Side-chain changes in a nanobody against a DUF1795 domain

The surface this nanobody covers combines one face of a helical stretch, the neighboring beta strands and a loop rich in charged residues. It belongs to the target, a DUF1795 domain-containing protein from Pseudomonadota.

Target sequence: MRKLLASLLSVFSIGAYAATEIKAPVFSLKLNGDWVAEKSDPDQFSYYSKAIDVGLTTSFVRMNAKPSDTERIANKLKEFRLAGENRAASEFNLRMTIADPIVVPFSKGHQVAYFGHDDHGRQFRYVGLVFPDKTINVYAESKTRSQGELEKIFNDLLKGLSFQ

Starting nanobody sequence: DVQLVESGGGVVQPGGSLRLSCVASGYTISIYRMGWYRQAPGKEREKVAHISALGFTDYADSAKGRFTISRDESKNTVYLQMNSLRPEDTAAYYCRARLDVRSLEYWGQGTLVTVSS

Predicted starting complex, target first:
């Protein structure tokens, strides 16, 4: 009887009927599907969906900067993200291709965006949003999704993003 | 590969001060979120303070107003200035470097802080 109830609960609890929501001090992100939490820090949240084979990592930094500083900060964030990608590639002995990263304005600040892949079949996509009072990072990766598939998934994930 | 070496721990009386240092080698700290954690005997390791690659700081409630994290990129070193120390601050203190990309992390060996009469 307990084994049957556990099996039925497992079937009903798989992503089909529960939305997952990342709730952070400065943002929330509503996730549809079978997202399962992985290791996290107070400022970084990682989730994985087995159904689509996508890893999602979000994080934030609290800041106290001027609105006029958001472009400068976004360019430094881009610099640090690229250096981090190169450092991780070296650590894992990977060859990386990163498409031209950009810094563009949006209504409340500036954003950093890039995508890329490695020589082990991993695709990845990144957006960093820079506000005067915070940064928000969203990063998705997959070893089985194409660049085009991951782009569509990533853009859909961003629709669930809300700011405080 | 990043290596972290803490120093500056010791025995102090309540109300005293200590400055912990974490010297990094193998790579620049400039791209890492650097942090201090502590673990008292029989307790879980807990956050004390972070400083992001962008230079912004964050503190645990127990550290706010008493502890200050800072860094000196020219010496590849992170500091924790601890003031108004209390017996409950007694713990091993660990330095952590976290690369946000792929969540790579490195830990130091720890330095012991004892606050007692």
């Amino acid at each position: 009887m307990r084994k049957l109830l556990a099996s039925l609960l497992s079937v009903f609890s798989i992503g089909a009927y529960a939305a997952t929501e990342i709730k952070a001090p400065v943002f929330s992100l509503k996730l549809n599907g079978d997202w399962v939490a992985e290791k996290s820090d107070p400022d970084q949240f990682s989730y994985y969906s087995k159904a689509i084979d996508v890893g999602l990592t979000t994080s934030f930094v609290r800041m106290n900067a001027k609105p006029s500083d958001t472009e400068r900060i976004a360019n430094k964030l881009k610099e640090f993200r690229l250096a981090g990608e190169n450092r991780a590639a070296s650590e894992f002995n990977l060859r990386m291709t990163i498409a031209d990263p950009i810094v563009v304005p949006f209504s409340k600040g500036h954003q950093v965006a890039y995508f890329g892949h490695d020589d082990h079949g991993r695709q990845f996509r990144y957006v960093g949003l820079v506000f005067p009072d915070k940064t928000i990072n969203v990063y998705a990766e997959s070893k089985t999704r194409s660049q085009g598939e991951l782009e569509k998934i990533f853009n859909d994930l961003l629709k669930g993003l809300s700011f405080q | 590969d990043v290596q972290l070496v803490e120093s500056g721990g010791g025995v102090v009386q309540p109300g005293g001060s200590l400055r912990l240092s974490c010297v990094a080698s193998g790579y620049t700290i400039s791209i890492y979120r650097m942090g201090w954690y502590r673990q008292a005997p029989g307790k879980e390791r807990e956050k004390v303070a972070h400083i992001s690659a962008l230079g912004f700081t964050d503190y645990a409630d127990s550290a706010k107003g008493r502890f200050t994290i800072s860094r000196d990129e020219s010496k590849n070193t992170v500091y924790l200035q601890m003031n108004s120390l209390r017996p409950e601050d007694t713990a091993a203190y660990y330095c952590r470097a976290r690369l946000d990309v792929r969540s790579l992390e490195y830990w130091g060996q720890g330095t012991l802080v004892t606050v007692s009469s």

All structures here are models, so every effect on binding is computed rather than measured. Residues are numbered sequentially along each chain, not by an antibody scheme. Every change is made in the binder, and each variant is compared with the parent sequence, meaning the best design so far.

1. Binder Leu104, in CDR3, rests against target Glu91 and Phe92. Does Leu104Arg leave the predicted affinity intact? Result: No, it drops sharply. Arginine keeps the Phe92 contact but loses Glu91, forming no salt bridge despite the opposite charges. A compact hydrophobic side chain probably suits this part of the helix better.

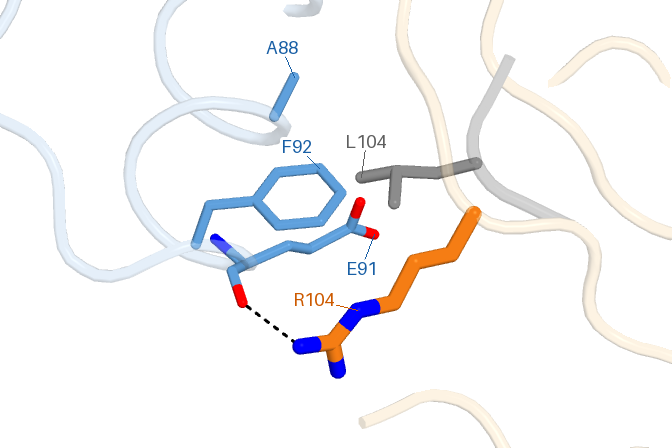
Leu104Arg beside target Ala88, Glu91 and Phe92, with the old side chain in gray, the new one in orange and target residues in blue. Dashes in these pictures mark polar contacts in a single prediction; the text follows the consensus of the predictions, so the two can differ.

2. Binder Leu99, in CDR3, lies against the target helix at Gly84 and Arg87. What's the likely effect of Leu99Lys? Result: Likely a large loss in binding. The variant cannot be placed reliably on the target. Glycine leaves room on a helix for a nonpolar neighbor, and lysine would bring a positive charge there, close to Arg87.

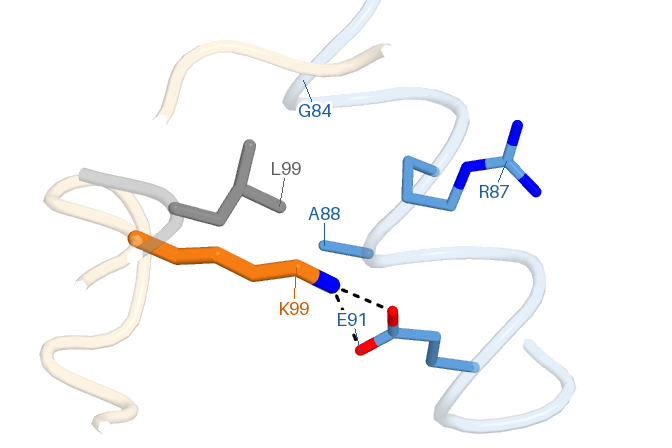
Leu99Lys with target Gly84, Arg87, Ala88 and Glu91.

3. In CDR3, binder Val101 touches target Arg81, Gly84 and Glu85, while Leu104 touches Glu91 and Phe92. Assume Val101Asn and Leu104Arg are introduced together. Is binding predicted to drop? Result: No, it is predicted to stay about level. Arg104 again touches only Phe92. Asn101 reaches toward the strands, hydrogen bonding with target Gln44, Thr57, Ser59 and Arg81 and contacting Tyr139. Since Leu104Arg alone is costly, Asn101 appears to compensate, but the pair is not carried forward.

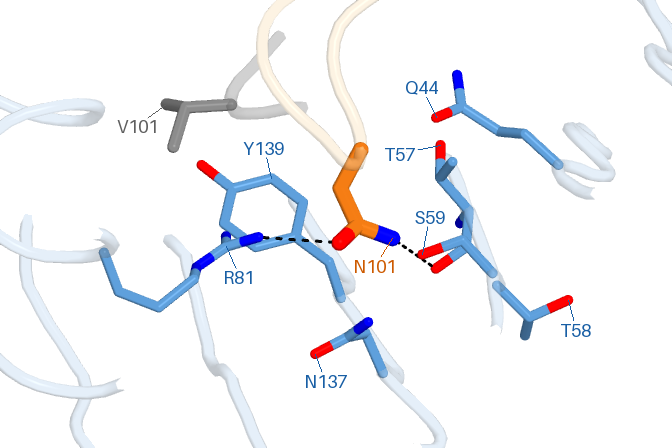
Val101Asn with target Gln44, Thr57, Ser59, Arg81 and Tyr139, the old binder laid onto the new pose.

4. Binder Tyr32, in CDR1, hydrogen bonds to target Arg87, and Leu99 meets Gly84 and Arg87. Does combining Tyr32His with Leu99Thr preserve the predicted affinity? Result: No, it falls steeply. No dependable model of the complex emerges. Both replacements are smaller and may leave the area around Arg87 poorly covered, though their effects cannot be separated.

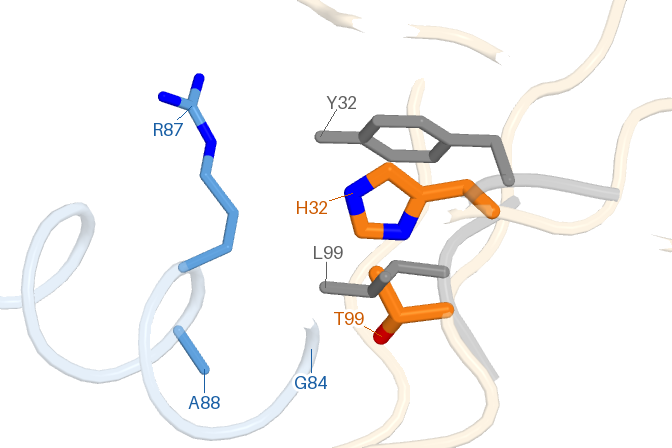
Tyr32His and Leu99Thr with target Gly84, Arg87 and Ala88.

5. Binder Leu54, in CDR2, sits against target Ile73, Lys76 and Phe80. What's the likely effect of Leu54Arg? Result: Likely a large loss in binding, with the binder's placement left uncertain. This patch offers mostly hydrocarbon surface plus the positive charge of Lys76, so arginine is plausibly a poor match for both.

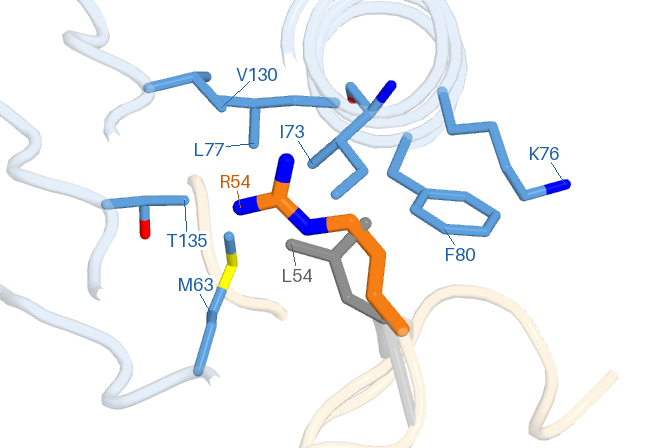
Leu54Arg laid onto the earlier design's pose, with target Ile73, Lys76, Leu77 and Phe80.

6. Binder Leu99 contacts target Gly84 and Arg87, and Val101 contacts Arg81, Gly84 and Glu85. Assume Leu99Met and Val101Ile are both introduced. Is binding predicted to drop? Result: Yes, it is predicted to drop. Both positions keep their partners, and Met99 adds target Ala88. Farther off, binder Leu54 loses Ile73 and Phe56 loses Val61. The local contacts do not explain the decline, and neither change can be singled out.

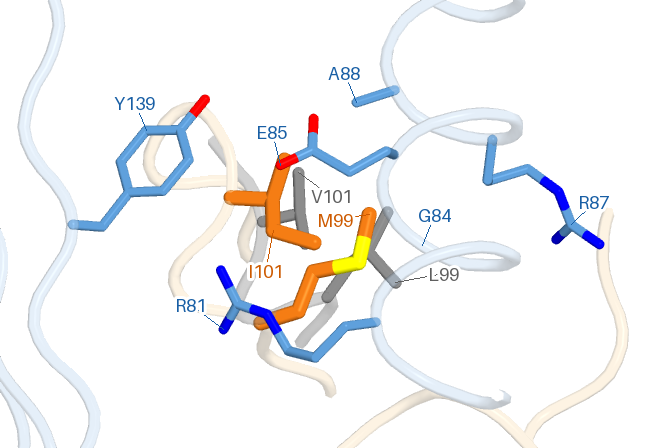
Leu99Met and Val101Ile with target Arg81, Gly84, Glu85, Arg87 and Ala88.

7. Binder Leu99 covers target Gly84 and Arg87. Does Leu99Pro leave the predicted affinity intact? Result: No, it drops a long way, and the modeling settles on no trustworthy complex. Proline has less reach than leucine and constrains the backbone, so it may both uncover the helix and distort CDR3.

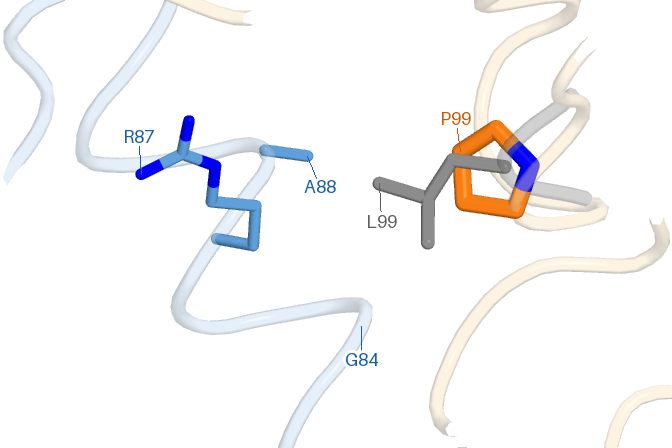
Leu99Pro with target Gly84, Arg87 and Ala88.

8. Binder Tyr32 makes a hydrogen bond with target Arg87. What's the likely effect of Tyr32Asn? Result: Likely a loss in binding. Asn32 has no consistent contact with the target. A short polar side chain apparently cannot stand in for the large, flat ring.

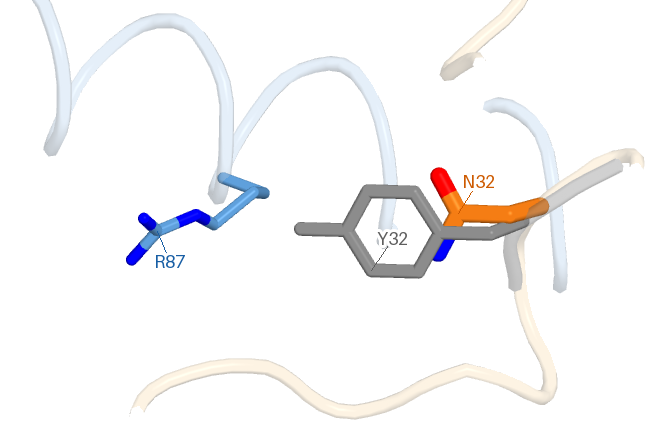
Tyr32Asn with target Arg87.

9. Binder Val101 lies along target Arg81, Gly84 and Glu85. Assume Val101Pro is introduced. Is binding predicted to drop? Result: Yes, a drop is predicted. Pro101 trades Gly84 for Tyr139, and the adjacent binder Arg102 leaves target Phe92 and Arg122 while pairing with Glu85. The rigid ring may push the loop into a less favorable shape.

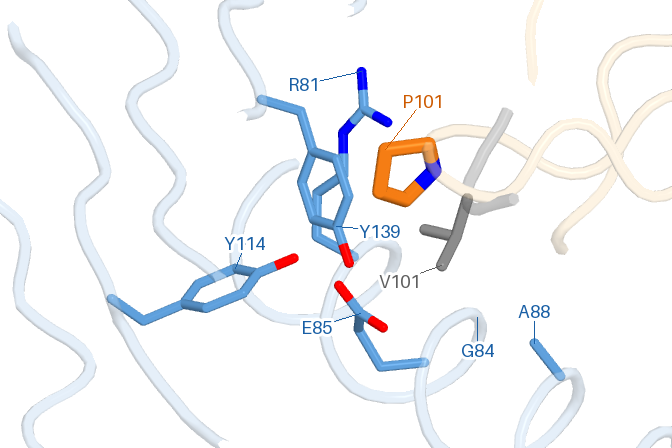
Val101Pro with target Arg81, Gly84, Glu85 and Tyr139.

10. Binder Leu54 nestles against target Ile73, Lys76 and Phe80. Does Leu54Ser keep the predicted affinity intact? Result: No, it drops heavily, and no credible binding arrangement is found. With a small polar residue faring as poorly as a long charged one, this position seems to need hydrophobic bulk.

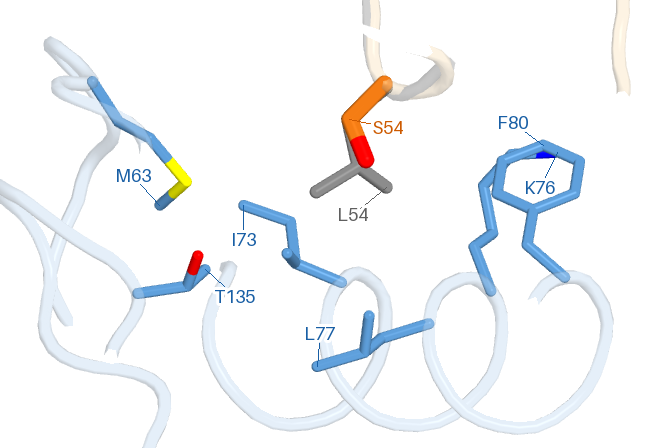
Leu54Ser laid onto the earlier design's pose, with target Ile73, Lys76, Leu77 and Phe80.

11. Binder Arg102, in CDR3, touches target Ala88, Phe92 and Arg122 and forms a salt bridge with Asp118. What's the likely effect of Arg102Thr? Result: Likely a gain in binding. Thr102 gives up those contacts and makes a backbone hydrogen bond to target Gln44. Binder Val101 leaves its helix contacts, and the backbone of binder Asp100 bonds to target Arg81. Removing a long side chain, along with its like-charge repulsion from Arg122, probably lets CDR3 settle differently. This variant becomes the parent sequence.

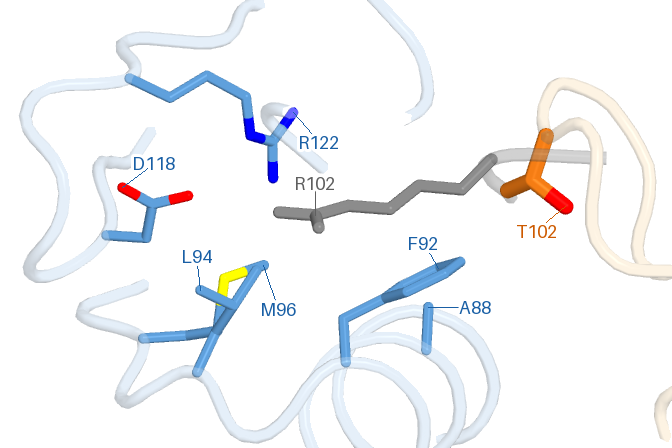
Arg102Thr with target Ala88, Phe92, Asp118 and Arg122.

12. Binder Arg33, in CDR1, forms a salt bridge with target Asp43 and a hydrogen bond to the Phe60 backbone. Binder Ala53, in CDR2, touches only Phe80. Assume Arg33Ile and Ala53Phe are introduced together. Is binding predicted to drop? Result: No, it is predicted to rise. Ile33 touches Phe80, and Phe53 fits among target Val61, Ile73, Lys76, Leu77, Phe80 and Thr135. Binder framework residue Lys47 now pairs with Asp43. Filling the largely hydrophobic pocket between helix and strands is a plausible benefit, although this variant cannot divide the credit. Both changes enter the parent sequence.

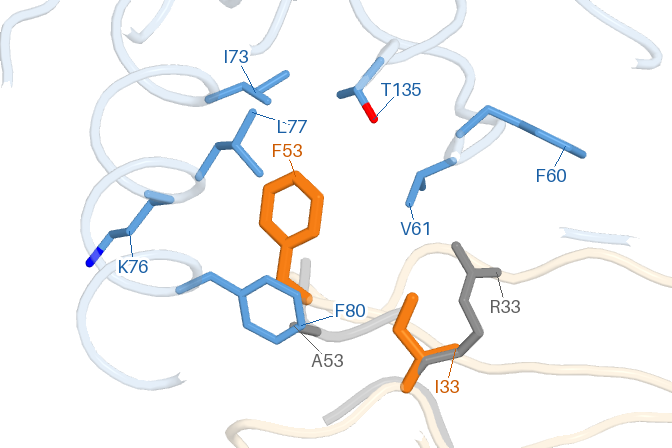
Arg33Ile and Ala53Phe with target Phe60, Val61, Ile73, Lys76, Leu77, Phe80 and Thr135.

13. Binder Val101 now contacts target Thr57, Arg81, Asn137 and Tyr139, and its backbone bonds to Gln44. Does Val101Leu leave the predicted affinity intact? Result: No, it actually increases. Leu101 retains all these contacts and adds target Thr58 and Tyr126, though binder Asp100 loses a hydrogen bond to Asn137. The longer side chain probably fills the space over the strands more completely. Leu101 joins the parent sequence.

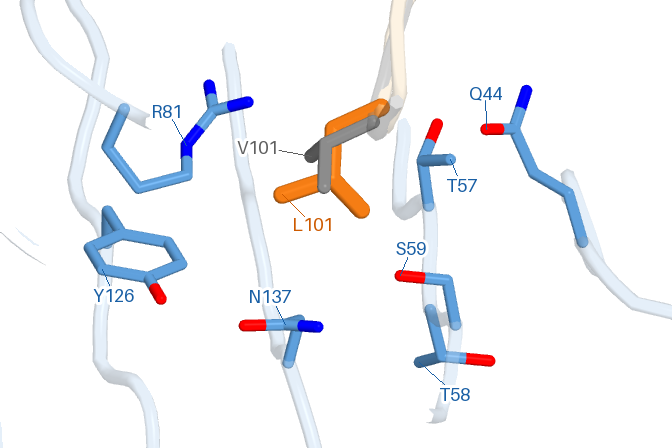
Val101Leu with target Gln44, Thr57, Thr58, Arg81, Tyr126 and Asn137.

14. Binder Phe53 is surrounded by target Val61, Ile73, Lys76, Leu77, Phe80 and Thr135. What's the likely effect of Phe53Pro? Result: Likely a loss in binding. Pro53 reaches only Phe80, much as the original alanine does. This supports the value of a large side chain in the pocket, though proline's backbone constraint could also contribute.

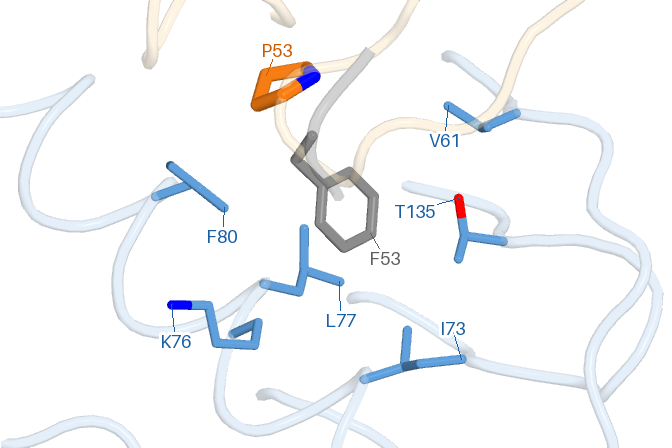
Phe53Pro with target Val61, Ile73, Lys76, Leu77, Phe80 and Thr135.

15. The hydroxyl-bearing binder Tyr32 still hydrogen bonds to target Arg87. Assume Tyr32Phe is introduced. Is binding predicted to drop? Result: No, it is predicted to hold roughly steady. Phe32 loses the bond and only grazes target Phe80, while binder Tyr106 picks up a hydrogen bond to Arg87. The hydroxyl seems dispensable when the ring remains. The parent sequence keeps tyrosine.

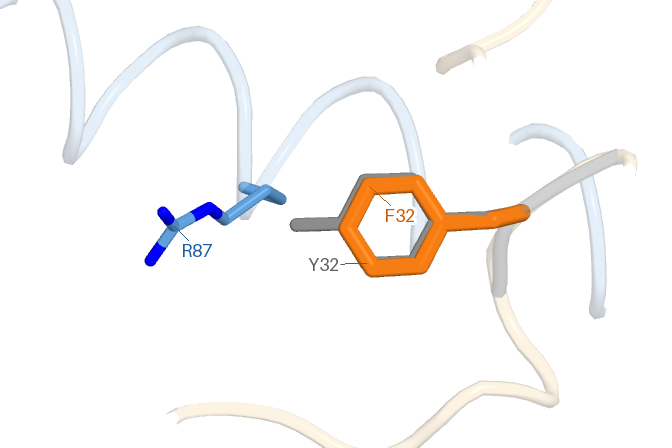
Tyr32Phe with target Arg87.

16. Binder Phe56, in CDR2, covers target Val61, Met63 and Ile73. Does Phe56Asp preserve the predicted affinity? Result: No, it drops. Asp56 touches only Met63, and binder Phe53 also loses Val61. A short, charged side chain is probably a poor cover for these three nonpolar residues.

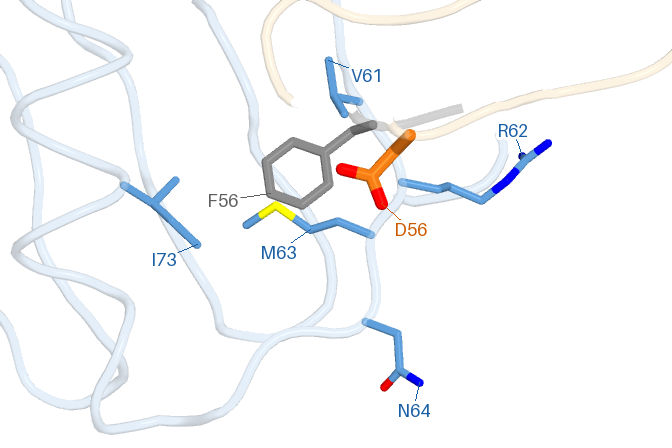
Phe56Asp with target Val61, Arg62, Met63 and Ile73.

17. Binder Ser30, in CDR1, makes only glancing contact with target Phe80. What's the likely effect of Ser30Ala? Result: Likely no real change in binding. Ala30 is just as peripheral, which suggests that the serine hydroxyl contributes little. The parent sequence stays as it is.

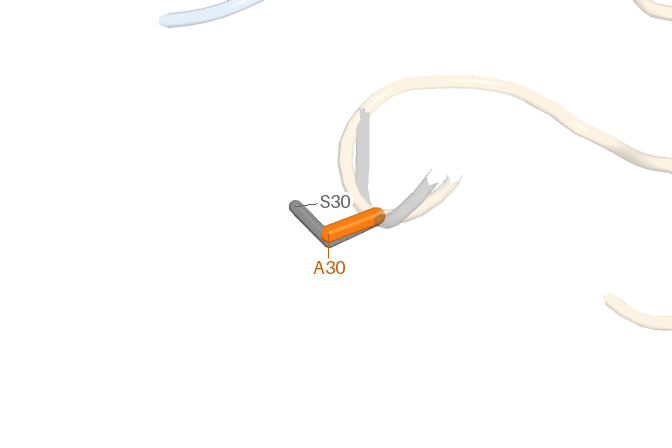
Ser30Ala, with no target residue close enough to be drawn.

18. Binder Tyr32 has its hydrogen bond to target Arg87. Assume Tyr32Ile is introduced. Is binding predicted to drop? Result: Yes, a large drop is predicted. Ile32 only brushes target Phe80, and the neighboring binder Ile31 loses contact with Arg87. Phenylalanine also lacks the hydrogen bond yet is tolerated, so the flat ring may matter for holding CDR1 in shape.

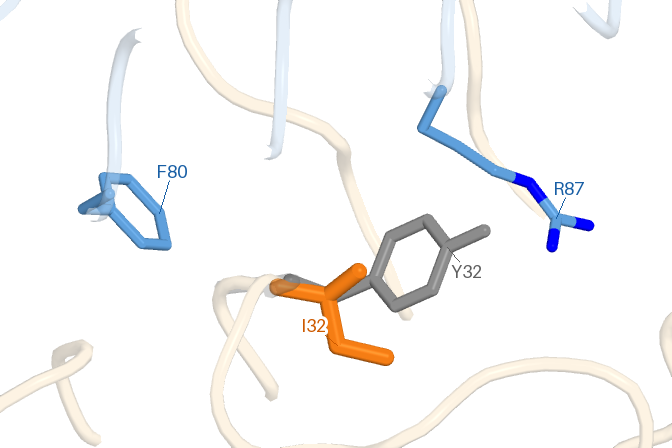
Tyr32Ile with target Phe80 and Arg87.

The best design overall is variant 13, which carries Arg33Ile, Ala53Phe, Val101Leu and Arg102Thr. It is predicted to bind far better than the starting nanobody, and its interface is modeled with confidence.

Final sequence: DVQLVESGGGVVQPGGSLRLSCVASGYTISIYIMGWYRQAPGKEREKVAHISFLGFTDYADSAKGRFTISRDESKNTVYLQMNSLRPEDTAAYYCRARLDLTSLEYWGQGTLVTVSS

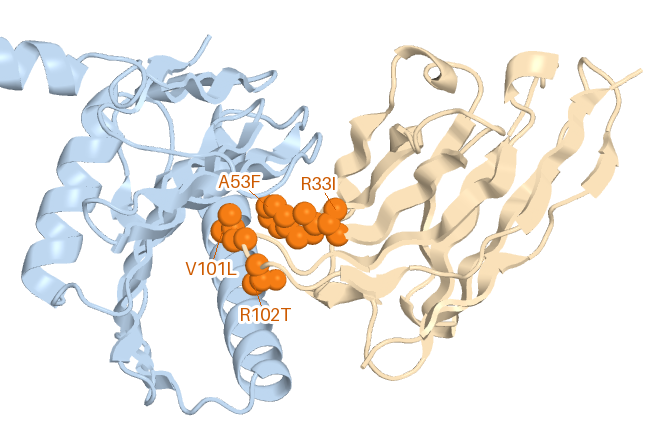
The whole final complex, with the target in pale blue, the binder in pale orange and the side chains that differ from the start as orange spheres.

Against this target, the predictions favor hydrophobic coverage in two regions. In CDR2, they favor phenylalanine at binder position 53 to fill the pocket around target Val61, Ile73, Leu77 and Phe80, flanked by Leu54 and Phe56. In CDR3, they favor leucines at 99 and 104 along the helix from target Gly84 to Phe92, and another at 101 reaching toward Tyr126 and Tyr139. Threonine is preferred to arginine at 102, where the backbone bonds to target Gln44. Binder position 32 does best with tyrosine or phenylalanine, while 30 accepts serine or alanine.

At the edge of the modeled interface, binder Lys47, Asp58, Arg96 and Glu105 pair with target Asp43, Arg62, Asp41 and Lys39, respectively, although no variant changes these binder residues. The predictions argue against putting charges at binder positions 54, 56, 99 or 104, serine at 54, proline at 53, 99 or 101, or a nonaromatic side chain at 32.